The target was a stress-response A/B barrel domain-containing protein from Actinomycetes.

Target sequence: MAIRHLVLRQYKDGVTPQQISELESRTRGLAEIPGILNVITGPNLGLVPRSDGFDNVTLIDLESPDTLRDFIAHPIHKETAALSSQLVERSIILDIALD

Starting nanobody, numbered sequentially along the chain: QVQLQESGGGLVQPGGSLRLSCAASGDISRIVSNGWYRQAPGHQRELVAVKLSSGFILYTESVKGRFTISRDNARKMVYLQMNSLKPEDTAVYYCNAIKDLPTPGYDDFEDYWGQGTQVTVSS

Predicted starting complex, target first:
Amino acid sequence: MAIRHLVLRQYKDGVTPQQISELESRTRGLAEIPGILNVITGPNLGLVPRSDGFDNVTLIDLESPDTLRDFIAHPIHKETAALSSQLVERSIILDIALD
Amino acid sequence: QVQLQESGGGLVQPGGSLRLSCAASGDISRIVSNGWYRQAPGHQRELVAVKLSSGFILYTESVKGRFTISRDNARKMVYLQMNSLKPEDTAVYYCNAIKDLPTPGYDDFEDYWGQGTQVTVSS
């Protein structure tokens, strides 16, 4: 059962476009991890004014719920998460079945 | 648990230099990131520099080429060397550390903050 792992992020005050670009680049690099089907990350476009302050939307499609543990432990993810912990004020994580 | 204490702030002339120190006590073995932040009166706190345990370093644009973050694990110290100081660098500087707390199924991080040290660059 493939799943979509959705991460909503609000950046800390004072985070710059260059810092955001670095985090987005590393986030896209998560696609190299075995079991990742797709990675999409980008700014919340704000088309509807009900964003609760979230700045970024990231979608990571996983082959199965079991893939999540290996993904989280992978060195590429750990590096990205360490940078995220310095740039992100808060996040919400949601998971939905794709199939 | 980690405690952080900054030192090395002070009053300096424009163009001068200061070295801030951040002393850690406790277990630093799972620290994955160290950072320096600053906050001037009437402004939001901003990230100045980040050093990841991998060695990757990021600076905010306004300090690039002037400030250098470094870490000495044997002494449990993190430093910020600040050169070519400008009046706009005047702020309270805080050191930060992020510790990875291994939790199956998701990342669990713990933030540690110092109490801050004042840097004043006379105009």

All structures and binding outcomes described here were computed, and none was measured.

The first variant, S54T+Y106F, was predicted to fall far short of the starting nanobody, which remained the working design. In the binder's CDR2, S54 had hydrogen-bonded to the target's E79, while Y106 in CDR3 only grazed the target's I72. Threonine kept the hydroxyl but added a methyl, and phenylalanine removed a hydroxyl. Modest as these swaps were, the variant could not be placed reliably on the target, and neither could be blamed alone.

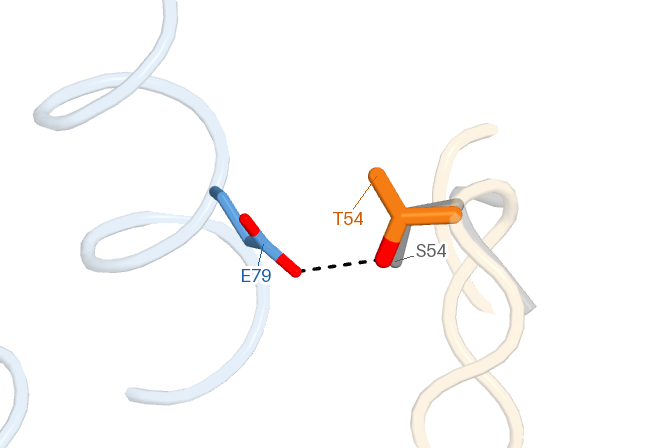
S54T beside the target's E79, with the old side chain gray, the new one orange and target residues blue. Here and below, any dashes link polar atoms that lie close in one sampled model; the description keeps to bonds found in a majority of the models.

N96H+D107Q was predicted to bind far more loosely than the working design. Both CDR3 residues had made polar contacts: N96 hydrogen-bonded to the target's Q86, and D107 to the target's H77, with a salt bridge to K78 as well. Glutamine lacked the charge for that bridge, and histidine changed the hydrogen-bonding geometry. Either might explain why no dependable complex emerged.

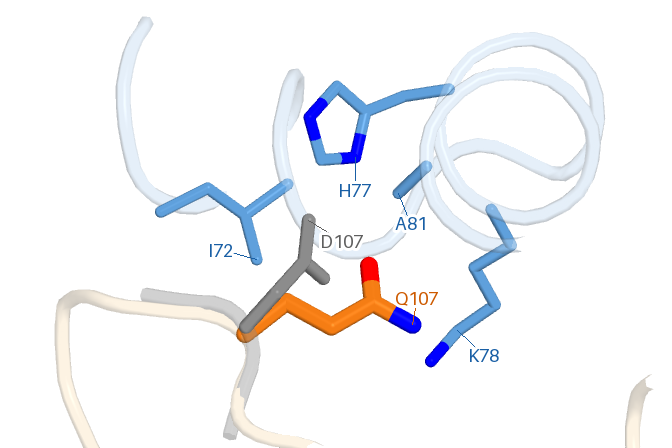
D107Q with the target's I72, H77, K78 and A81.

For V50R+G105F, modelled binding strength was far below that of the working design. V50 in CDR2 had rested against the target's Q86, and G105 in CDR3 had brushed its I72. Both swaps put large side chains where small residues had been, so crowding was plausible, although the binding mode was too uncertain to show it.

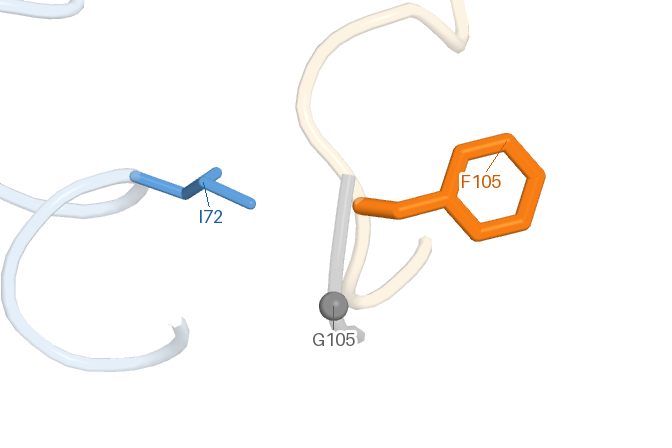
G105F near the target's I72, with the variant laid onto the earlier design's pose.

Introducing F56W brought a steep decline in predicted binding. The CDR2 phenylalanine had lain against the target's E22 and R26, whose long side chains offer a ring some nonpolar surface. Tryptophan preserved that aromatic character, yet the variant found no settled position. The old contacts did not explain why.

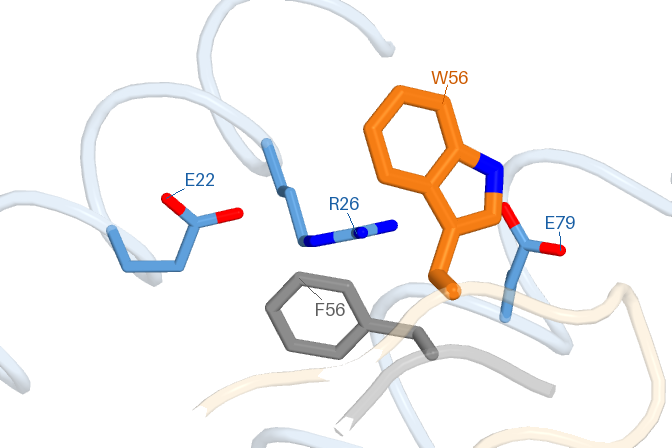
F56W with the target's E22, R26 and E79.

S33A+Y106R left the nanobody a far weaker binder in the prediction, with no trustworthy placement. S33 in CDR1 had both touched and hydrogen-bonded to the target's Q86, and alanine gave up the hydroxyl without adding surface. Arginine meanwhile brought positive charge to the binder position near the target's I72. The two effects could not be separated.

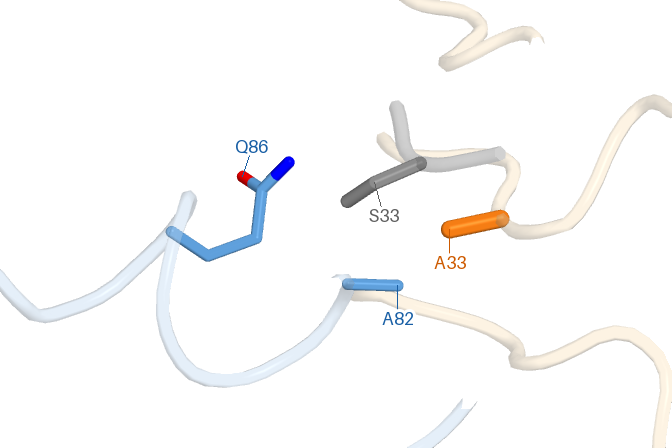
S33A with the target's A82 and Q86.

According to the model, F56L+L58Q severely impaired recognition of the target. These CDR2 residues had covered a helical patch, F56 meeting the target's E22 and R26 and L58 its Q19. Losing the ring and making its neighbour polar may have thinned that cover, though no clear complex was available to confirm it.

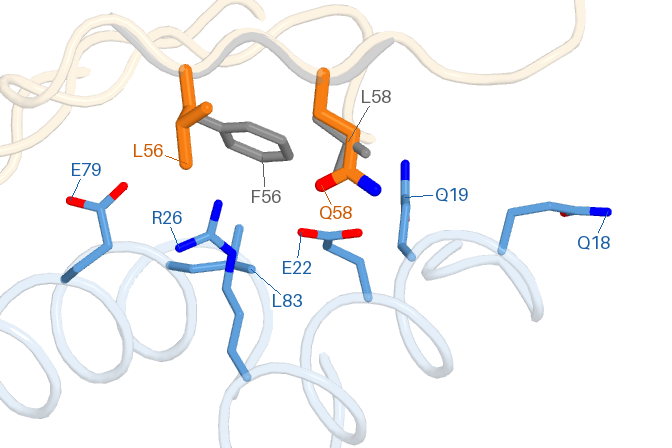
F56L+L58Q with the target's Q18, Q19, E22, R26, E79 and L83, the variant laid onto the earlier design's pose.

V50G underperformed the working design in the calculation, though less drastically than the preceding variants. Glycine removed the side chain that had leaned on the target's Q86, and the docking became uncertain. Valine probably supplied useful packing there, or steadied its own strand.

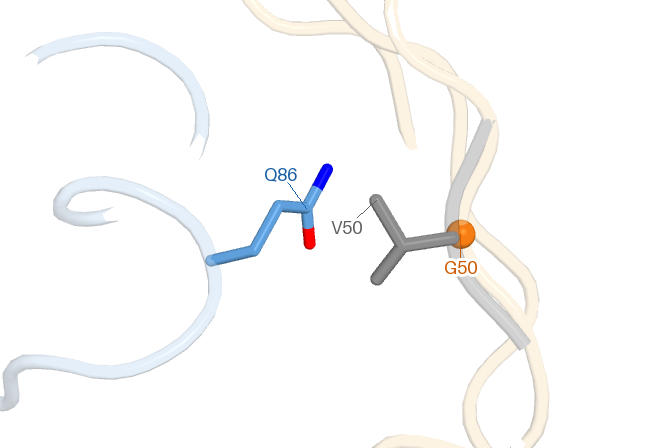
V50G beside the target's Q86.

S54N+F56Q+F109K came out as a much looser predicted binder, without a well-defined complex. It altered the binder's hydrogen-bond partner for the target's E79 and removed the ring over E22 and R26. It also placed a charge where F109 in CDR3 had covered the target's A81 and S85. Lysine seemed ill suited to those small, uncharged residues, but its share of the loss was unknown.

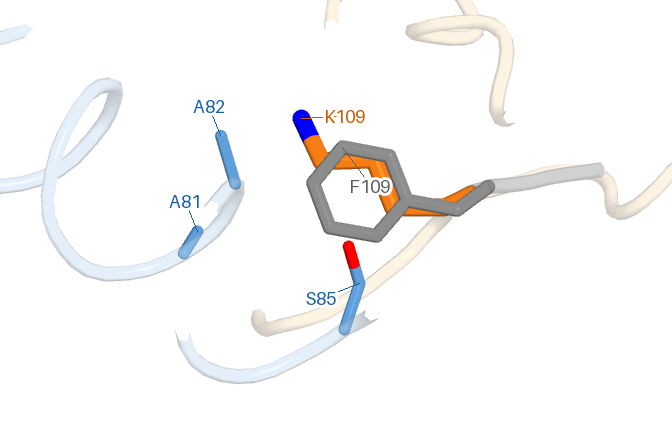
F109K with the target's A81, A82 and S85.

Computed binding for S33R+Y106D+F109Y was also far lower, so the starting nanobody remained the working design. Arginine replaced the small serine against the target's Q86, aspartate put a charge near its I72, and tyrosine added a hydroxyl to the ring over its A81 and S85. Crowding or poorly accommodated polar groups were possible causes, but the variant had no reliable orientation to inspect.

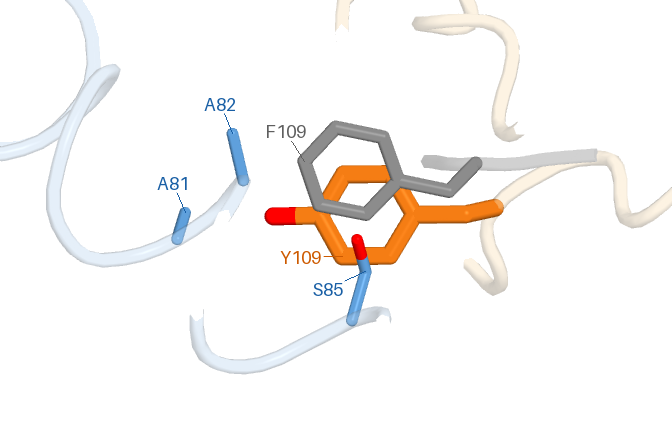
F109Y with the target's A81, A82 and S85, the variant laid onto the earlier design's pose.

With F56W+I98V+D111Y came an improvement in predicted binding, and this variant became the working design. W56 kept the contacts with the target's E22 and R26 and reached its L83 as well. In CDR3, D111 had made no steady contact, whereas Y111 lay against the target's S85 and hydrogen-bonded to its backbone. The shorter V98 only skimmed the target's S85 and Q86, where isoleucine had packed, and the binder's S33 lost its packing against Q86.

Because F56W alone had fared badly, the tryptophan apparently depended on its company. The new tyrosine contact was a plausible source of the gain, but it was not tested separately.

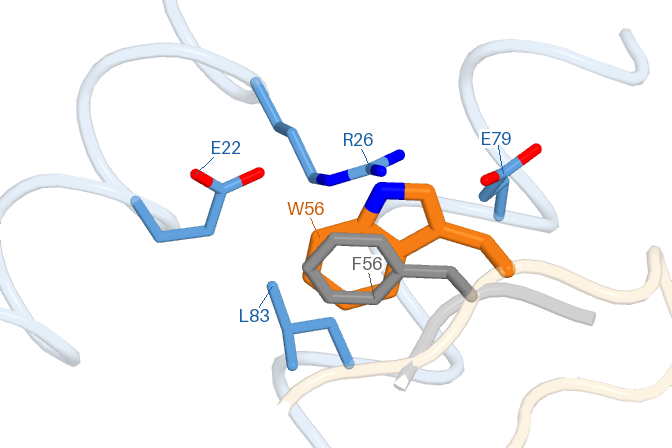
F56W with the target's E22, R26, E79 and L83.

N96Y+Y111L made the nanobody a far weaker predicted binder than the new working design, and its placement became doubtful. A bulky ring replaced the small amide bonded to the target's Q86, while leucine could not reproduce the tyrosine's hydrogen bond to the backbone of the target's S85. Either swap could have disturbed this end of the site.

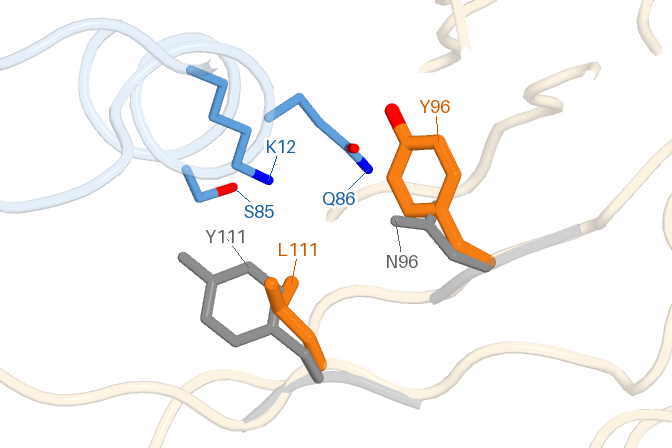
N96Y+Y111L with the target's K12, S85 and Q86, the variant laid onto the earlier design's pose.

In the model, D107I+Y111W badly impaired recognition and yielded no credible complex. Isoleucine could make neither the hydrogen bond to the target's H77 nor the salt bridge to K78, and tryptophan replaced the hydroxyl-bearing ring at the target's S85 with a larger one. As with D107Q, removing the acid coincided with a large loss, but again a second swap clouded the cause.

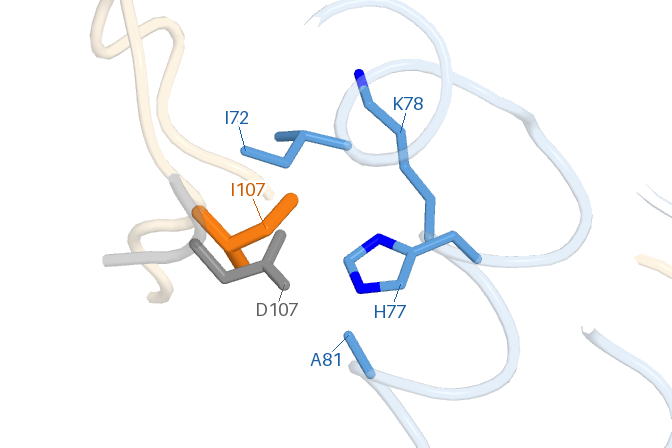
D107I with the target's I72, H77, K78 and A81.

G35L fell far behind the working design in predicted binding. This CDR1 glycine had made only glancing contact with the target's Q86. The variant could not be docked with any certainty, which suggested that the absence of a side chain had left room for the glutamine or for neighbouring binder residues.

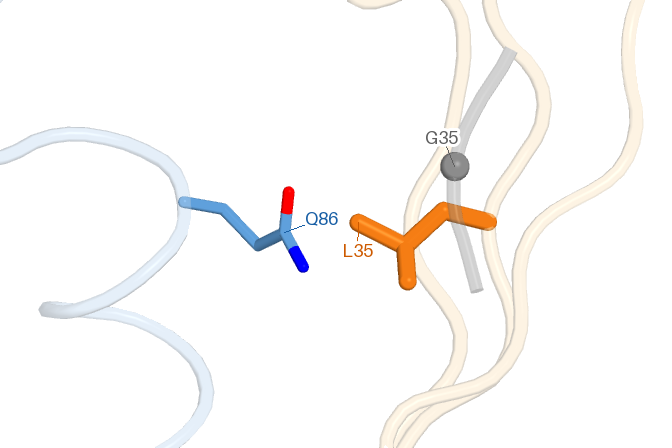
G35L beside the target's Q86.

P102G was expected to bind more tightly and was carried forward as the working design. Neither residue at this CDR3 position made steady contact with the target. The gains appeared elsewhere: the binder's S33 hydrogen-bonded to the target's S85 and packed against Q86 again, and framework Q44 touched the target's D13. Releasing proline's backbone constraint may have let the nanobody seat itself better.

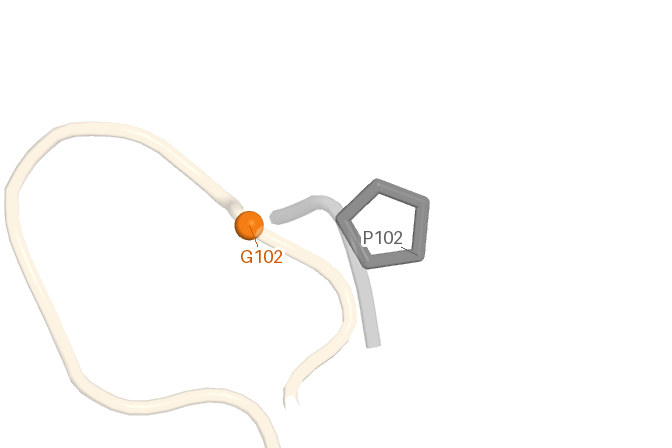
P102G, with no target residue close enough to be drawn.

Predicted binding strength for V32F+S54N+W56Q was far below that of the working design, with no stable placement. V32 in CDR1 had fitted against the target's A82, where phenylalanine may have been too large. The other swaps altered the hydrogen-bond partner of the target's E79 and removed the ring over E22, R26 and L83. Asparagine at 54 and glutamine at 56 had now accompanied a large loss twice, always together.

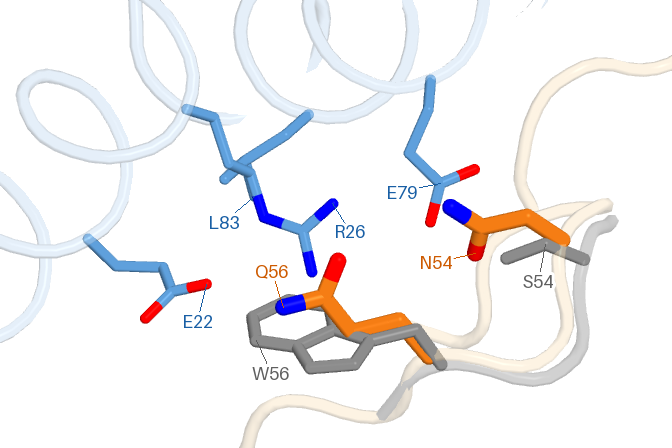
S54N+W56Q with the target's E22, R26, E79 and L83, the variant laid onto the earlier design's pose.

Introducing N96L+Y106R improved computed binding, giving a new working design. L96 exchanged the hydrogen bond to the target's Q86 for packing. Where Y106 had grazed the target's I72, R106 made a backbone hydrogen bond with its K78. CDR2 also engaged more closely, with S53 hydrogen-bonding to the target's E79 and L52 meeting its R26.

There were costs, as the binder's S33 lost its bond to the target's S85 and its packing against Q86, and framework Y37 lost its bond to the Q86 backbone. Y106R had fared badly alongside S33A in the starting nanobody, so its value seemed to depend on context.

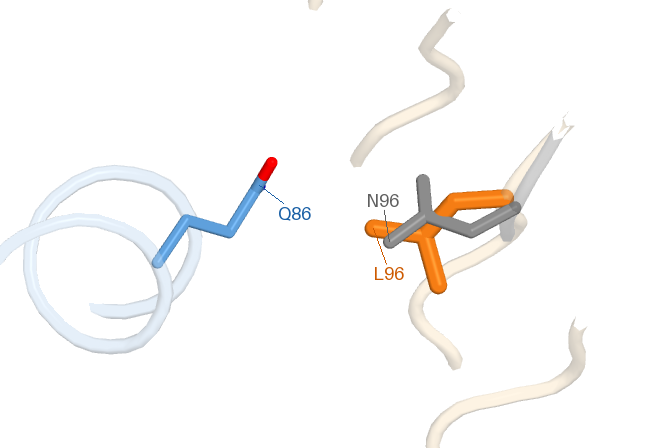
N96L beside the target's Q86, with the old binder laid onto the new pose.

The reversal R106Y left a far weaker predicted binder, and arginine was retained. Tyrosine returned to grazing the target's I72, the backbone bond with K78 vanished, and so did the contacts of the binder's S53 with E79 and L52 with R26. The binder's S33 recovered its contacts and Y37 bonded to the target's K12, without making up the difference. This single swap showed that R106 mattered in this background, probably by favouring a seating that brought CDR2 closer to the target.

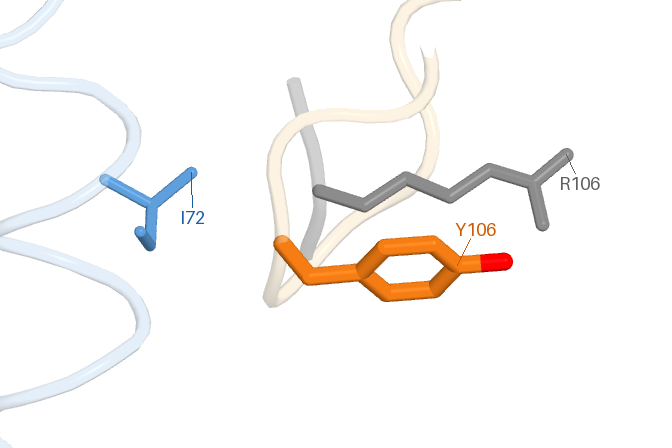
R106Y near the target's I72.

By the model's account, S33L+L96N enhanced recognition, and both swaps were kept. L33 traded serine's hydrogen bond to the target's Q86 for packing against A82 and Q86, while the restored N96 hydrogen-bonded to Q86 again. The binder's V98 gained contact with the target's A82, although D107 lost its packing against A81 and Y111 its hydrogen bonds to S85. Nonpolar cover at 33 and a polar partner at 96 seemed the better arrangement around the glutamine, but neither swap was isolated.

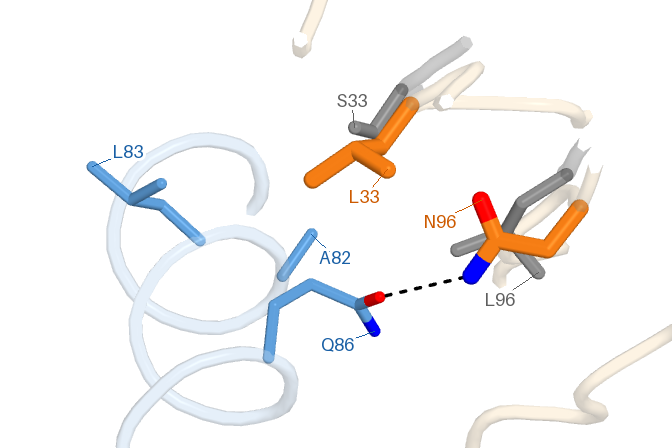
S33L+L96N with the target's A82, L83 and Q86.

This variant was the best overall, with a confidently modelled interface and far better predicted binding than the start. It carried S33L+F56W+I98V+P102G+Y106R+D111Y.

Final sequence: QVQLQESGGGLVQPGGSLRLSCAASGDISRIVLNGWYRQAPGHQRELVAVKLSSGWILYTESVKGRFTISRDNARKMVYLQMNSLKPEDTAVYYCNAVKDLGTPGRDDFEYYWGQGTQVTVSS

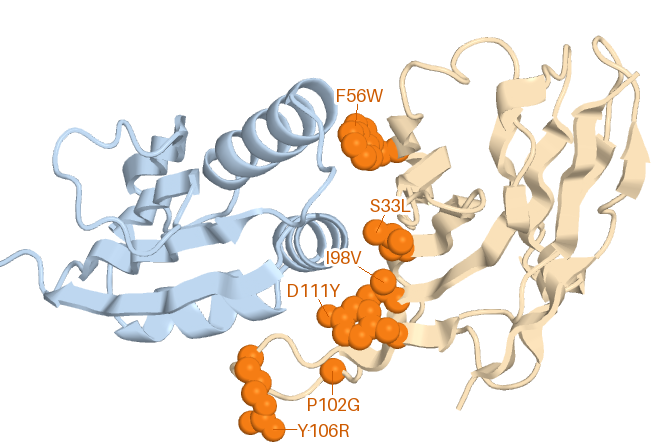
The whole final complex, with the target pale blue, the binder pale orange and the side chains that differ from the start as orange spheres.

The predictions favored a binder that matched the target's helical stretch from H77 to Q86 with both polar and nonpolar side chains. The target's K78 was met by acids at binder positions 100 and 107, the latter also bonding to H77, and by a backbone hydrogen bond involving R106. Its E79 took hydrogen bonds from the small serines at 53 and 54, and its Q86 from N96 and Y37. The small target residues A81, A82 and S85 were covered by the binder's V32, L33, V98, F109 and Y111. Around the target's E22, R26 and L83, the favored partners were the binder's L52, L58 and W56, although tryptophan fared well only with other swaps. Away from the contacts, glycine was preferred to proline at binder position 102.

The clearest things to avoid in the binder were leucine in place of G35, glycine in place of V50, and a return to tyrosine at 106 in the L96 background. On the weaker evidence of combined swaps, the predictions also disfavored removing the acid at 107, enlarging S54, placing a ring at 32 or 96, and losing the aromatic side chains at 56, 109 and 111.